The starting design was a 122-residue nanobody modelled against the sulfur carrier protein ThiS from Succinimonas. Every structure and binding outcome here came from computation, not measurement.

Target: MKIQLNGKSVETGAGTLKALLETLPDLPEHYAVALNDEIIPKERLNAAELHEGDAVEVFSFMAGGAF

Starting nanobody: QVQLQESGGGLVQAGGSLRLSCAASGNDFSSNPMGWYRQAPGKEREFVASIFSSGLPYYADSVKGRFTISRDNAKNTVYLQMNSLKPEDTAVYYCAVLTYSSSGYVLEPDYWGQGTQVTVSS

Computed backbone of the complex, before any changes:
Amino acid sequence: MKIQLNGKSVETGAGTLKALLETLPDLPEHYAVALNDEIIPKERLNAAELHEGDAVEVFSFMAGGAF
Amino acid sequence: QVQLQESGGGLVQAGGSLRLSCAASGNDFSSNPMGWYRQAPGKEREFVASIFSSGLPYYADSVKGRFTISRDNAKNTVYLQMNSLKPEDTAVYYCAVLTYSSSGYVLEPDYWGQGTQVTVSS
């Protein structure tokens, strides 16, 4: 299926947001992700289903760590 | 050259409110996420809030329900409305612009402001 990942069209076989994120080579330890303008917490990633044309945005942040 | 300028910091009583502004110059950042970080004395810099390029806000748990991030793309400016302030909110607050990494899959802080002091007294 084709989805939008941070504004880029990506072909993926992943059925869930968790599976998609696991394919990313440089996913940071501390990140936030939105699916179709909804923030998805890490505990809901494996239940967040992907569909054709879905929009995903991923960014890095620090969660109480060094900078 | 890119510059970020924070303003709106100051001294406020617990329970009070402040509104921070961060004006970016040197480029158009209307398509970039922007955010706020803070650093308290003796602590590491921590994430406070960010606003996605779509306008979707994201908050650290410690500030949810009290802080509101917003942006004005015409002014290239991001705001942080801070309500119900607590002494533990005392810190230097930094504005950041997130840009794409070379891989294009991750957005990360790239440009930083100089910081504005927020002090919350009891």

Residues are numbered sequentially along each chain, not by an antibody scheme. The binder's CDR2 covered a largely hydrophobic patch, with F52 and Y58 both lying against target I39 and F59. In CDR3, binder L107 made backbone hydrogen bonds with target strand residues V58 and S60, while binder Y100 and Y105 engaged target N6. From the framework, F47 met target F59 and F61, and R45 and W112 met target F67.

Each step made one or more substitutions in the parent, meaning the best binder so far.

## Step 1: V106N

Binder V106, in CDR3, rested on target P28. Predicted binding after V106N was on par with that of the parent, which was kept. The asparagine found no lasting partner and the binder shifted: its Y100 left target N6, while its P33 reached target N6 and F59. Gains and losses may have cancelled.

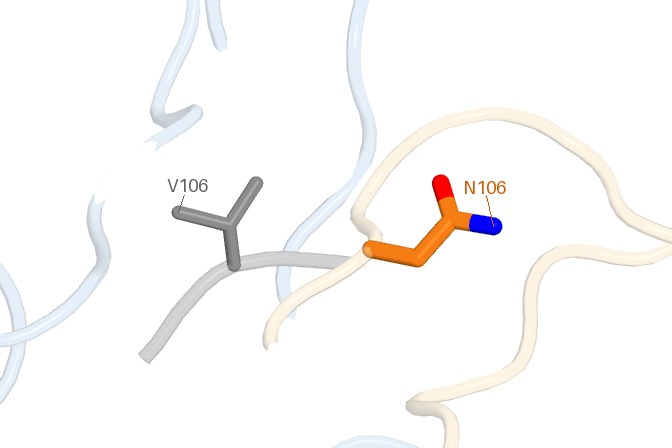
V106N, with the old binder laid onto the new pose, the old side chain gray and the new one orange; target residues, blue in close-ups, are too distant to appear here. Each close-up shows one of several predicted models, with close polar atoms joined by dashes; the text counts only contacts that most of the models share.

## Step 2: Y100F

Binder Y100, in CDR3, lay against target N6 and hydrogen-bonded to its backbone. Taken alone, the Y100F variant was predicted to bind more tightly, and it became the parent. The phenylalanine lost the hydrogen bond but touched target N6 and K8. Binder S101 and S103 gained hydrogen bonds to target D26, while binder V106 left target P28. The benefit may therefore have come from the loop resettling.

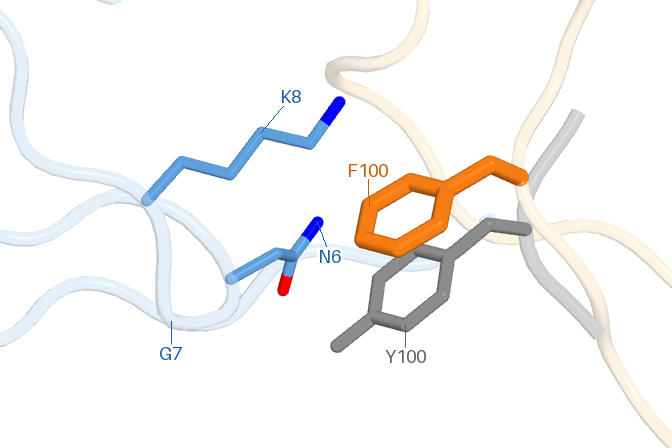
Y100F with target N6, G7 and K8.

## Step 3: F52L

Binder F52, in CDR2, sat against target I39, E57 and F59. The call for F52L was that predicted binding went down, so phenylalanine stayed. The variant could not be placed reliably on the target. Leucine is hydrophobic too, but its smaller, branched shape probably covered this surface less well than a flat ring.

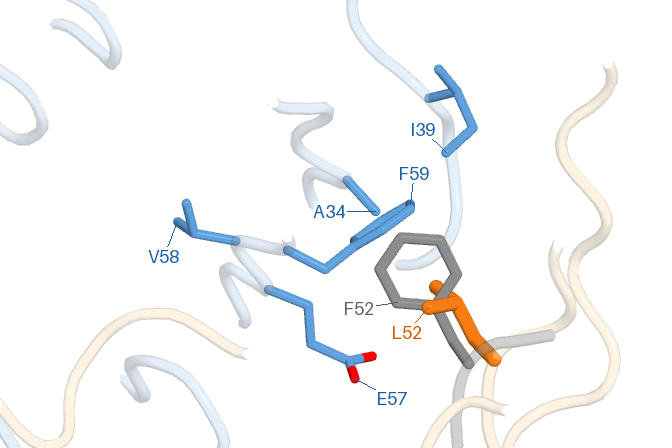
F52L with target A34, I39, E57, V58 and F59.

## Step 4: P57Y, S101N, S103Y and L107I

Binder P57, in CDR2, only grazed target I39. In CDR3, S101 and S103 hydrogen-bonded to target D26, and L107 touched target N6 and F59 while pairing with the strand backbone. With these four substitutions, affinity was expected to decrease sharply, and none was kept. No dependable pose emerged. Disturbed serine hydrogen bonds or a poorly fitting β-branched isoleucine were plausible causes, but the effects could not be separated.

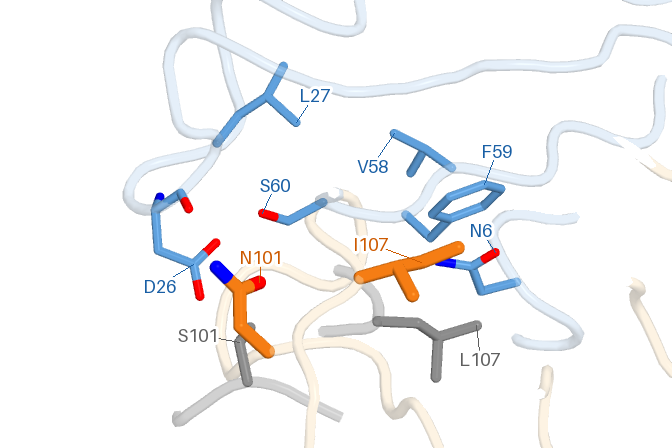
L107I and S101N, laid onto the parent's pose, with target N6, D26, L27, V58, F59 and S60.

## Step 5: L56G, Y58D, Y105F and E108Q

In the binder's CDR2, L56 touched target D37 and I39, and Y58 covered target A32, I39, F59 and F61. In CDR3, Y105 lay against target L5, V10 and L24, and E108 brushed target S60. Together the substitutions greatly reduced predicted affinity and were dropped. The pose was uncertain. Trading large CDR2 side chains for glycine and a charge probably cost hydrophobic packing, though no single substitution could be blamed.

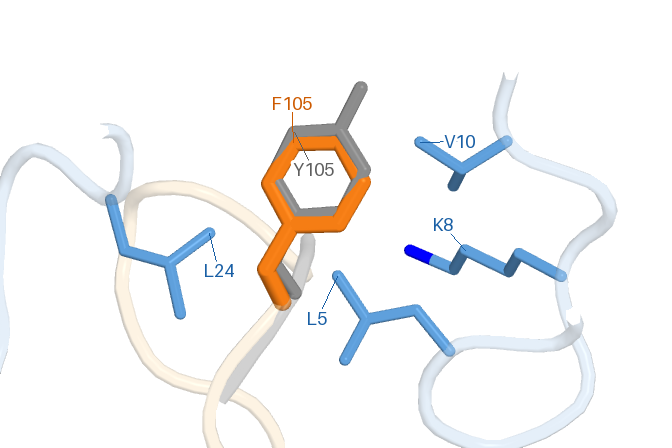
Y105F with target L5, K8, V10 and L24.

## Step 6: S54T

Binder S54, in CDR2, hydrogen-bonded to target E57. Modelled binding after S54T matched that of the parent, which stood. Threonine instead touched and hydrogen-bonded to target D37, and binder Y105 lost target V10. Either acidic residue seemed an acceptable partner for the hydroxyl.

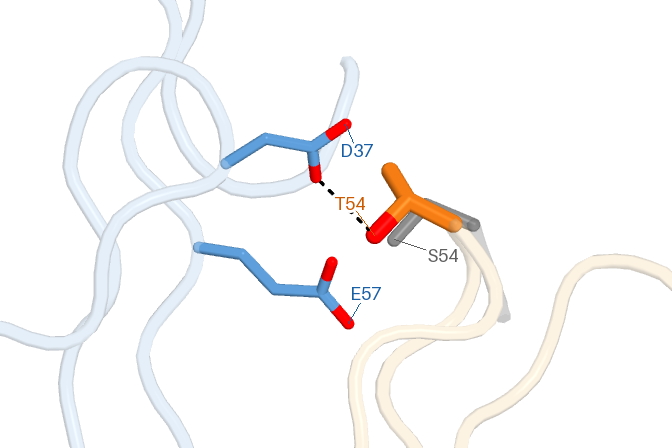
S54T with target D37 and E57.

## Step 7: Y58S

This substitution removed the binder's CDR2 ring that spanned target A32, I39, F59 and F61. On its own, Y58S was predicted to bind far less tightly than the parent and was set aside. Its contacts could not be assigned with confidence. Serine was probably too short and polar to cover so broad a hydrophobic patch.

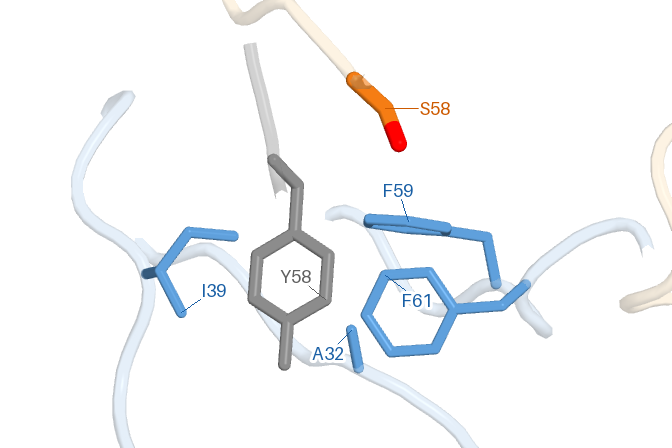
Y58S with target A32, I39, F59 and F61.

## Step 8: Y58R

Binder Y58, on that same patch, was next replaced by a long, charged side chain. For Y58R, computed binding was steeply down, and tyrosine stayed. Again there was no trustworthy pose. Length apparently could not replace the ring, and burying a charge among nonpolar residues is usually costly.

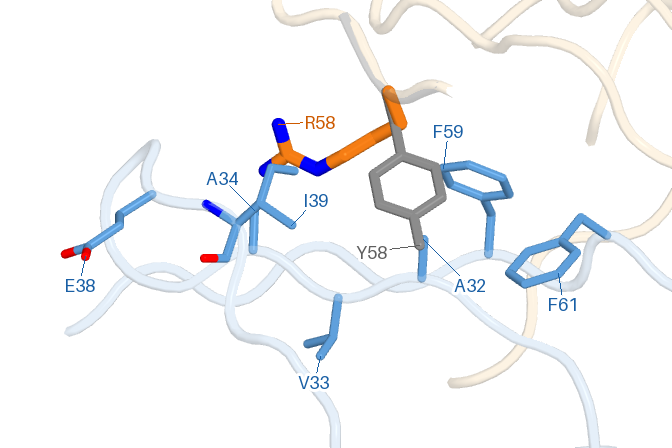
Y58R, laid onto the parent's pose, with target residues including A32, I39, F59 and F61.

## Step 9: F52Y

Here a hydroxyl was added to binder F52, the ring against target I39, E57 and F59. With F52Y, affinity was expected to decrease, and the parent was retained. The binding geometry was unresolved. The site may have lacked room for the hydroxyl, or a well-placed partner to repay its loss of water.

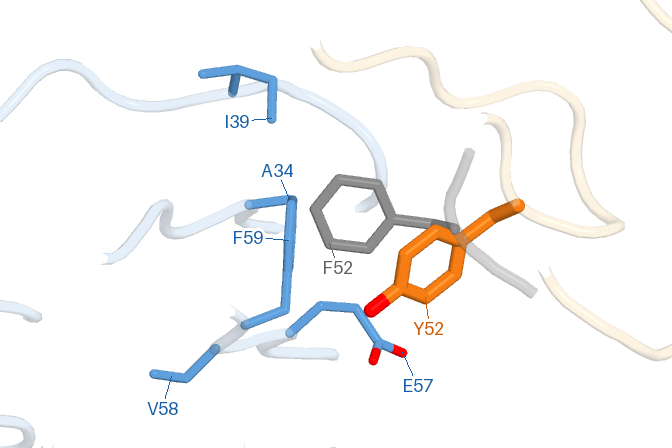
F52Y with target A34, I39, E57, V58 and F59.

## Step 10: P57Y

Binder P57, in only glancing contact with target I39, was now changed alone. The P57Y substitution reduced predicted affinity and was not kept. No convincing pose resulted, and the contacts did not explain the loss. The drop was smaller than in step 4, suggesting that the CDR3 substitutions had added to the damage there.

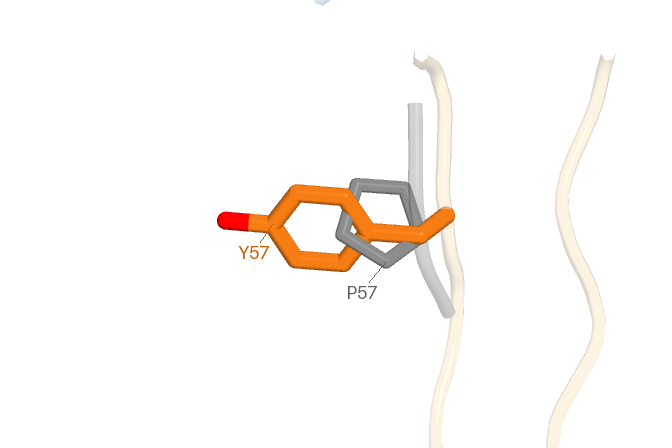
P57Y, laid onto the parent's pose, with no target residue near enough to draw.

## Step 11: Y58F

This substitution took only the hydroxyl from binder Y58, above target A32, I39, F59 and F61. Predicted binding after Y58F was level with that of the parent, which remained in place. Phenylalanine kept the same partners, and binder V106 picked up target D26. Set beside serine and arginine, this suggested that the aromatic ring did the work at binder position 58.

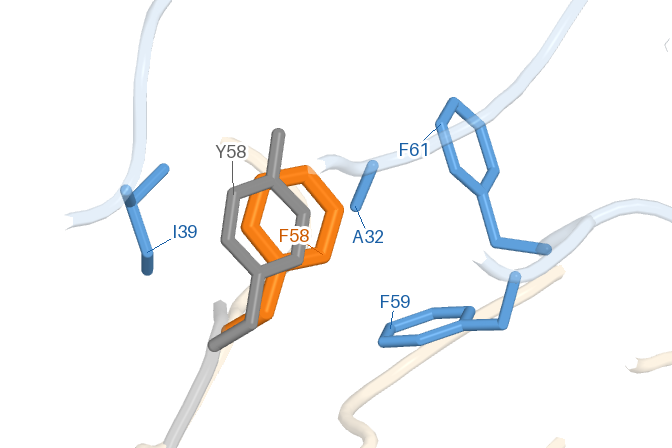
Y58F with target A32, I39, F59 and F61.

## Step 12: S54I

Binder S54, the hydrogen-bond partner of target E57, was given a nonpolar side chain. The S54I variant was predicted to bind less tightly than the parent and was discarded. Its placement was unclear. Since the similarly β-branched threonine had been tolerated, the likely problem was losing the hydroxyl or adding hydrophobic bulk beside acidic residues.

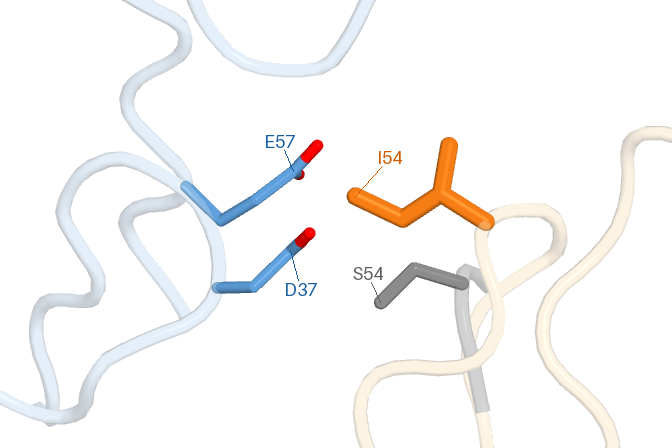
S54I with target D37 and E57.

## Step 13: E108L

Binder E108, in CDR3, scarcely reached target S60. The call for E108L was that predicted binding stayed flat, leaving the parent unchanged. Leucine settled against target P28 and S60, but binder L107 lost its backbone hydrogen bond with target V58. Added packing may have been offset by poorer strand pairing.

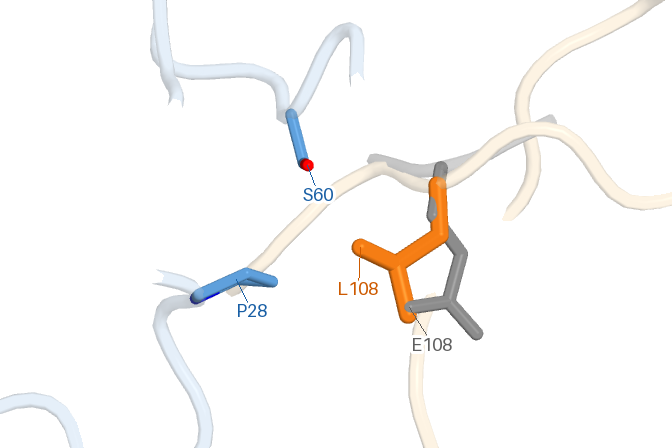
E108L with target P28 and S60.

## Step 14: S31K, F100Y, Y105F and E108N

Binder S31, in CDR1, had no persistent target contact. In CDR3, F100 touched target N6 and K8, and E108 skimmed target S60. Binder Y105 lay on target L5, V10 and L24, its backbone hydrogen-bonded to target N6. With all four substitutions, including the return to tyrosine at 100, affinity was expected to increase, and this variant became the parent.

The binder moved. Its F105 now sat among target L24, D26, L27, P28 and V58 and paired backbones with target S60. Binder Y100 touched target N6 and F59 and hydrogen-bonded to target E57, binder N108 met target M62, and binder K31 remained free. The backbone of binder G104 bonded to target N6, while binder F52 lost target I39.

The gain probably reflected a better seating of CDR3, with no substitution separately responsible. The new pose offered the Y100 hydroxyl a different partner, which may explain why a residue profitably removed in step 2 fitted here.

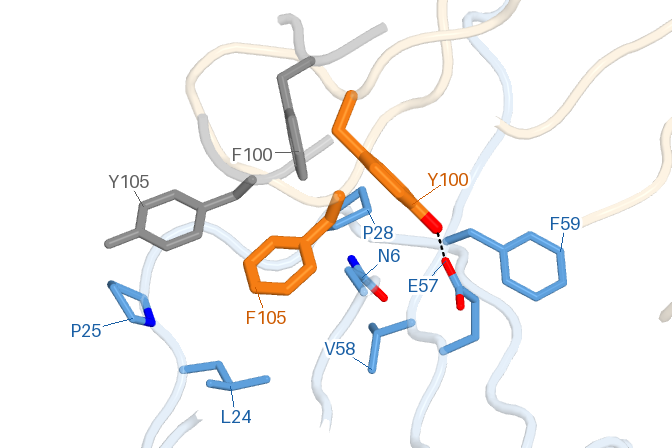
Y105F and F100Y, with the old binder laid onto the new pose, beside target N6, L24, P25, P28, E57, V58 and F59.

## Step 15: F52M, S54D, Y100Q and G104A

In the new parent, binder F52 touched target E57 and F59, and binder S54 hydrogen-bonded to target D37. Binder Y100 engaged target N6, E57 and F59, and binder G104 bonded to target N6. The combined substitutions greatly reduced computed affinity and were rejected. No reliable structure was obtained. Losing aromatic rings, putting aspartate beside an acid and restricting a glycine's backbone could each have contributed.

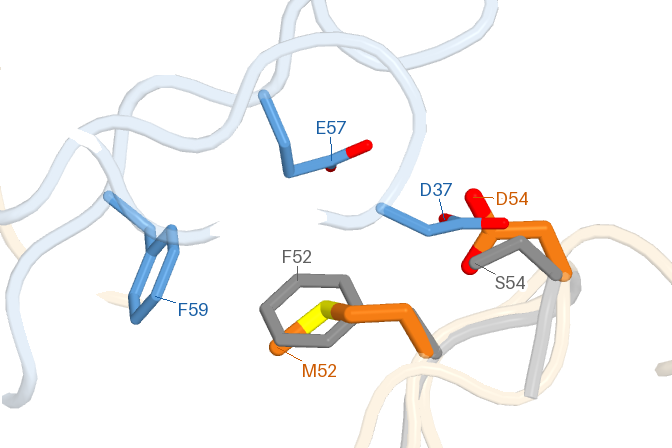
F52M and S54D, laid onto the parent's pose, with target D37, E57 and F59.

## Step 16: V106S

Binder V106 now rested on target P28 and M62. Predicted binding after V106S was worse than that of the parent, so valine stayed. Serine held no stable contact and the pose changed. Binder N32 and P33 reached target N6, but binder S54 lost target D37 and binder Y58 lost target F59. Unlike in step 1, a polar replacement was costly, perhaps because valine helped anchor the reseated loop.

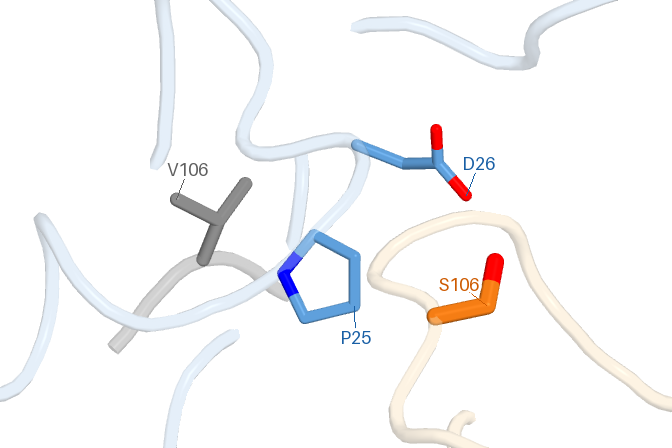
V106S, with the old binder laid onto the new pose, beside target P25 and D26.

## Step 17: P57T

In this parent, binder P57 made no consistent contact with the target. Taken alone, the P57T variant was predicted to bind more tightly, and it became the parent. Threonine made no such contact either, but neighbouring binder L56 gained target E57 and F59, while binder F105 lost target P28. The effect was probably indirect, through the shape of CDR2. Removing proline was not necessarily enough, since tyrosine had done harm here in the earlier parent.

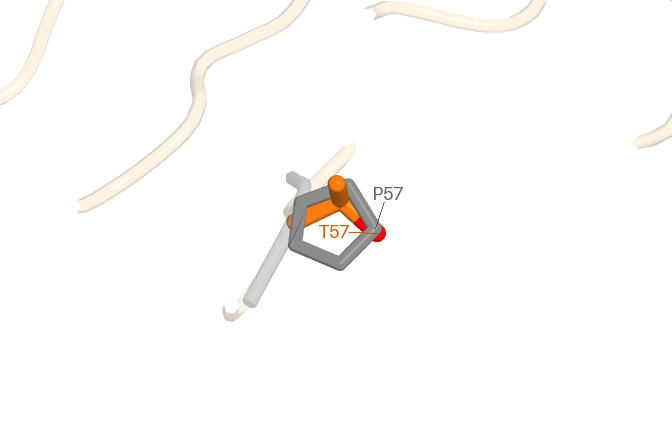
P57T, with no target residue near enough to draw.

## The resulting design and what the target wants

The best design overall came from step 17: QVQLQESGGGLVQAGGSLRLSCAASGNDFSKNPMGWYRQAPGKEREFVASIFSSGLTYYADSVKGRFTISRDNAKNTVYLQMNSLKPEDTAVYYCAVLTYSSSGFVLNPDYWGQGTQVTVSS

It carried S31K, P57T, Y105F and E108N, with Y100F having been reversed. Its predicted binding was far better than that of the starting design, although the modelled interface was only moderately confident.

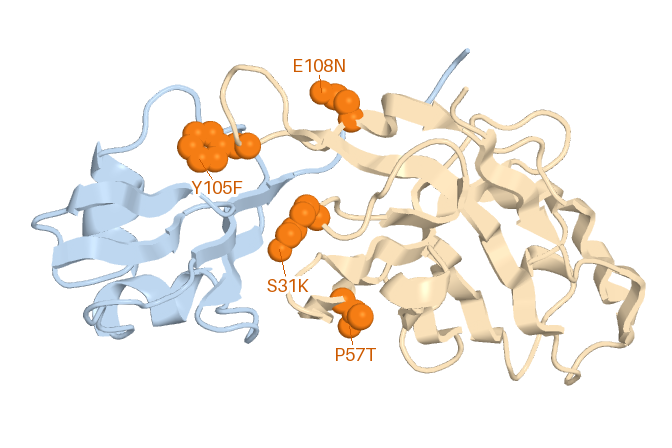
The whole final complex, with the target pale blue, the binder pale orange and the side chains that differ from the start as orange spheres.

The predictions favor aromatic cover for the target's hydrophobic face around I39, F59 and F61. That means tyrosine or phenylalanine at binder position 58 and phenylalanine at 52, with binder L56 packing alongside. They also favor a small hydroxyl residue at binder 54, near target D37 and E57, and, in the final pose, threonine at binder 57.

In CDR3, the favored arrangement pairs the backbones of binder F105 and L107 with the target around S60. Binder F105 fills the space by target L24, L27 and V58, binder V106 covers target P28 and M62, and binder Y100 hydrogen-bonds to target E57. Of these, only V106 was tested alone in the reseated loop, and the framework contacts with target F61 and F67 were never varied.

The predictions argue against small or charged residues at binder 58, leucine or tyrosine at 52, hydrophobic bulk at 54, tyrosine at 57, and serine at 106.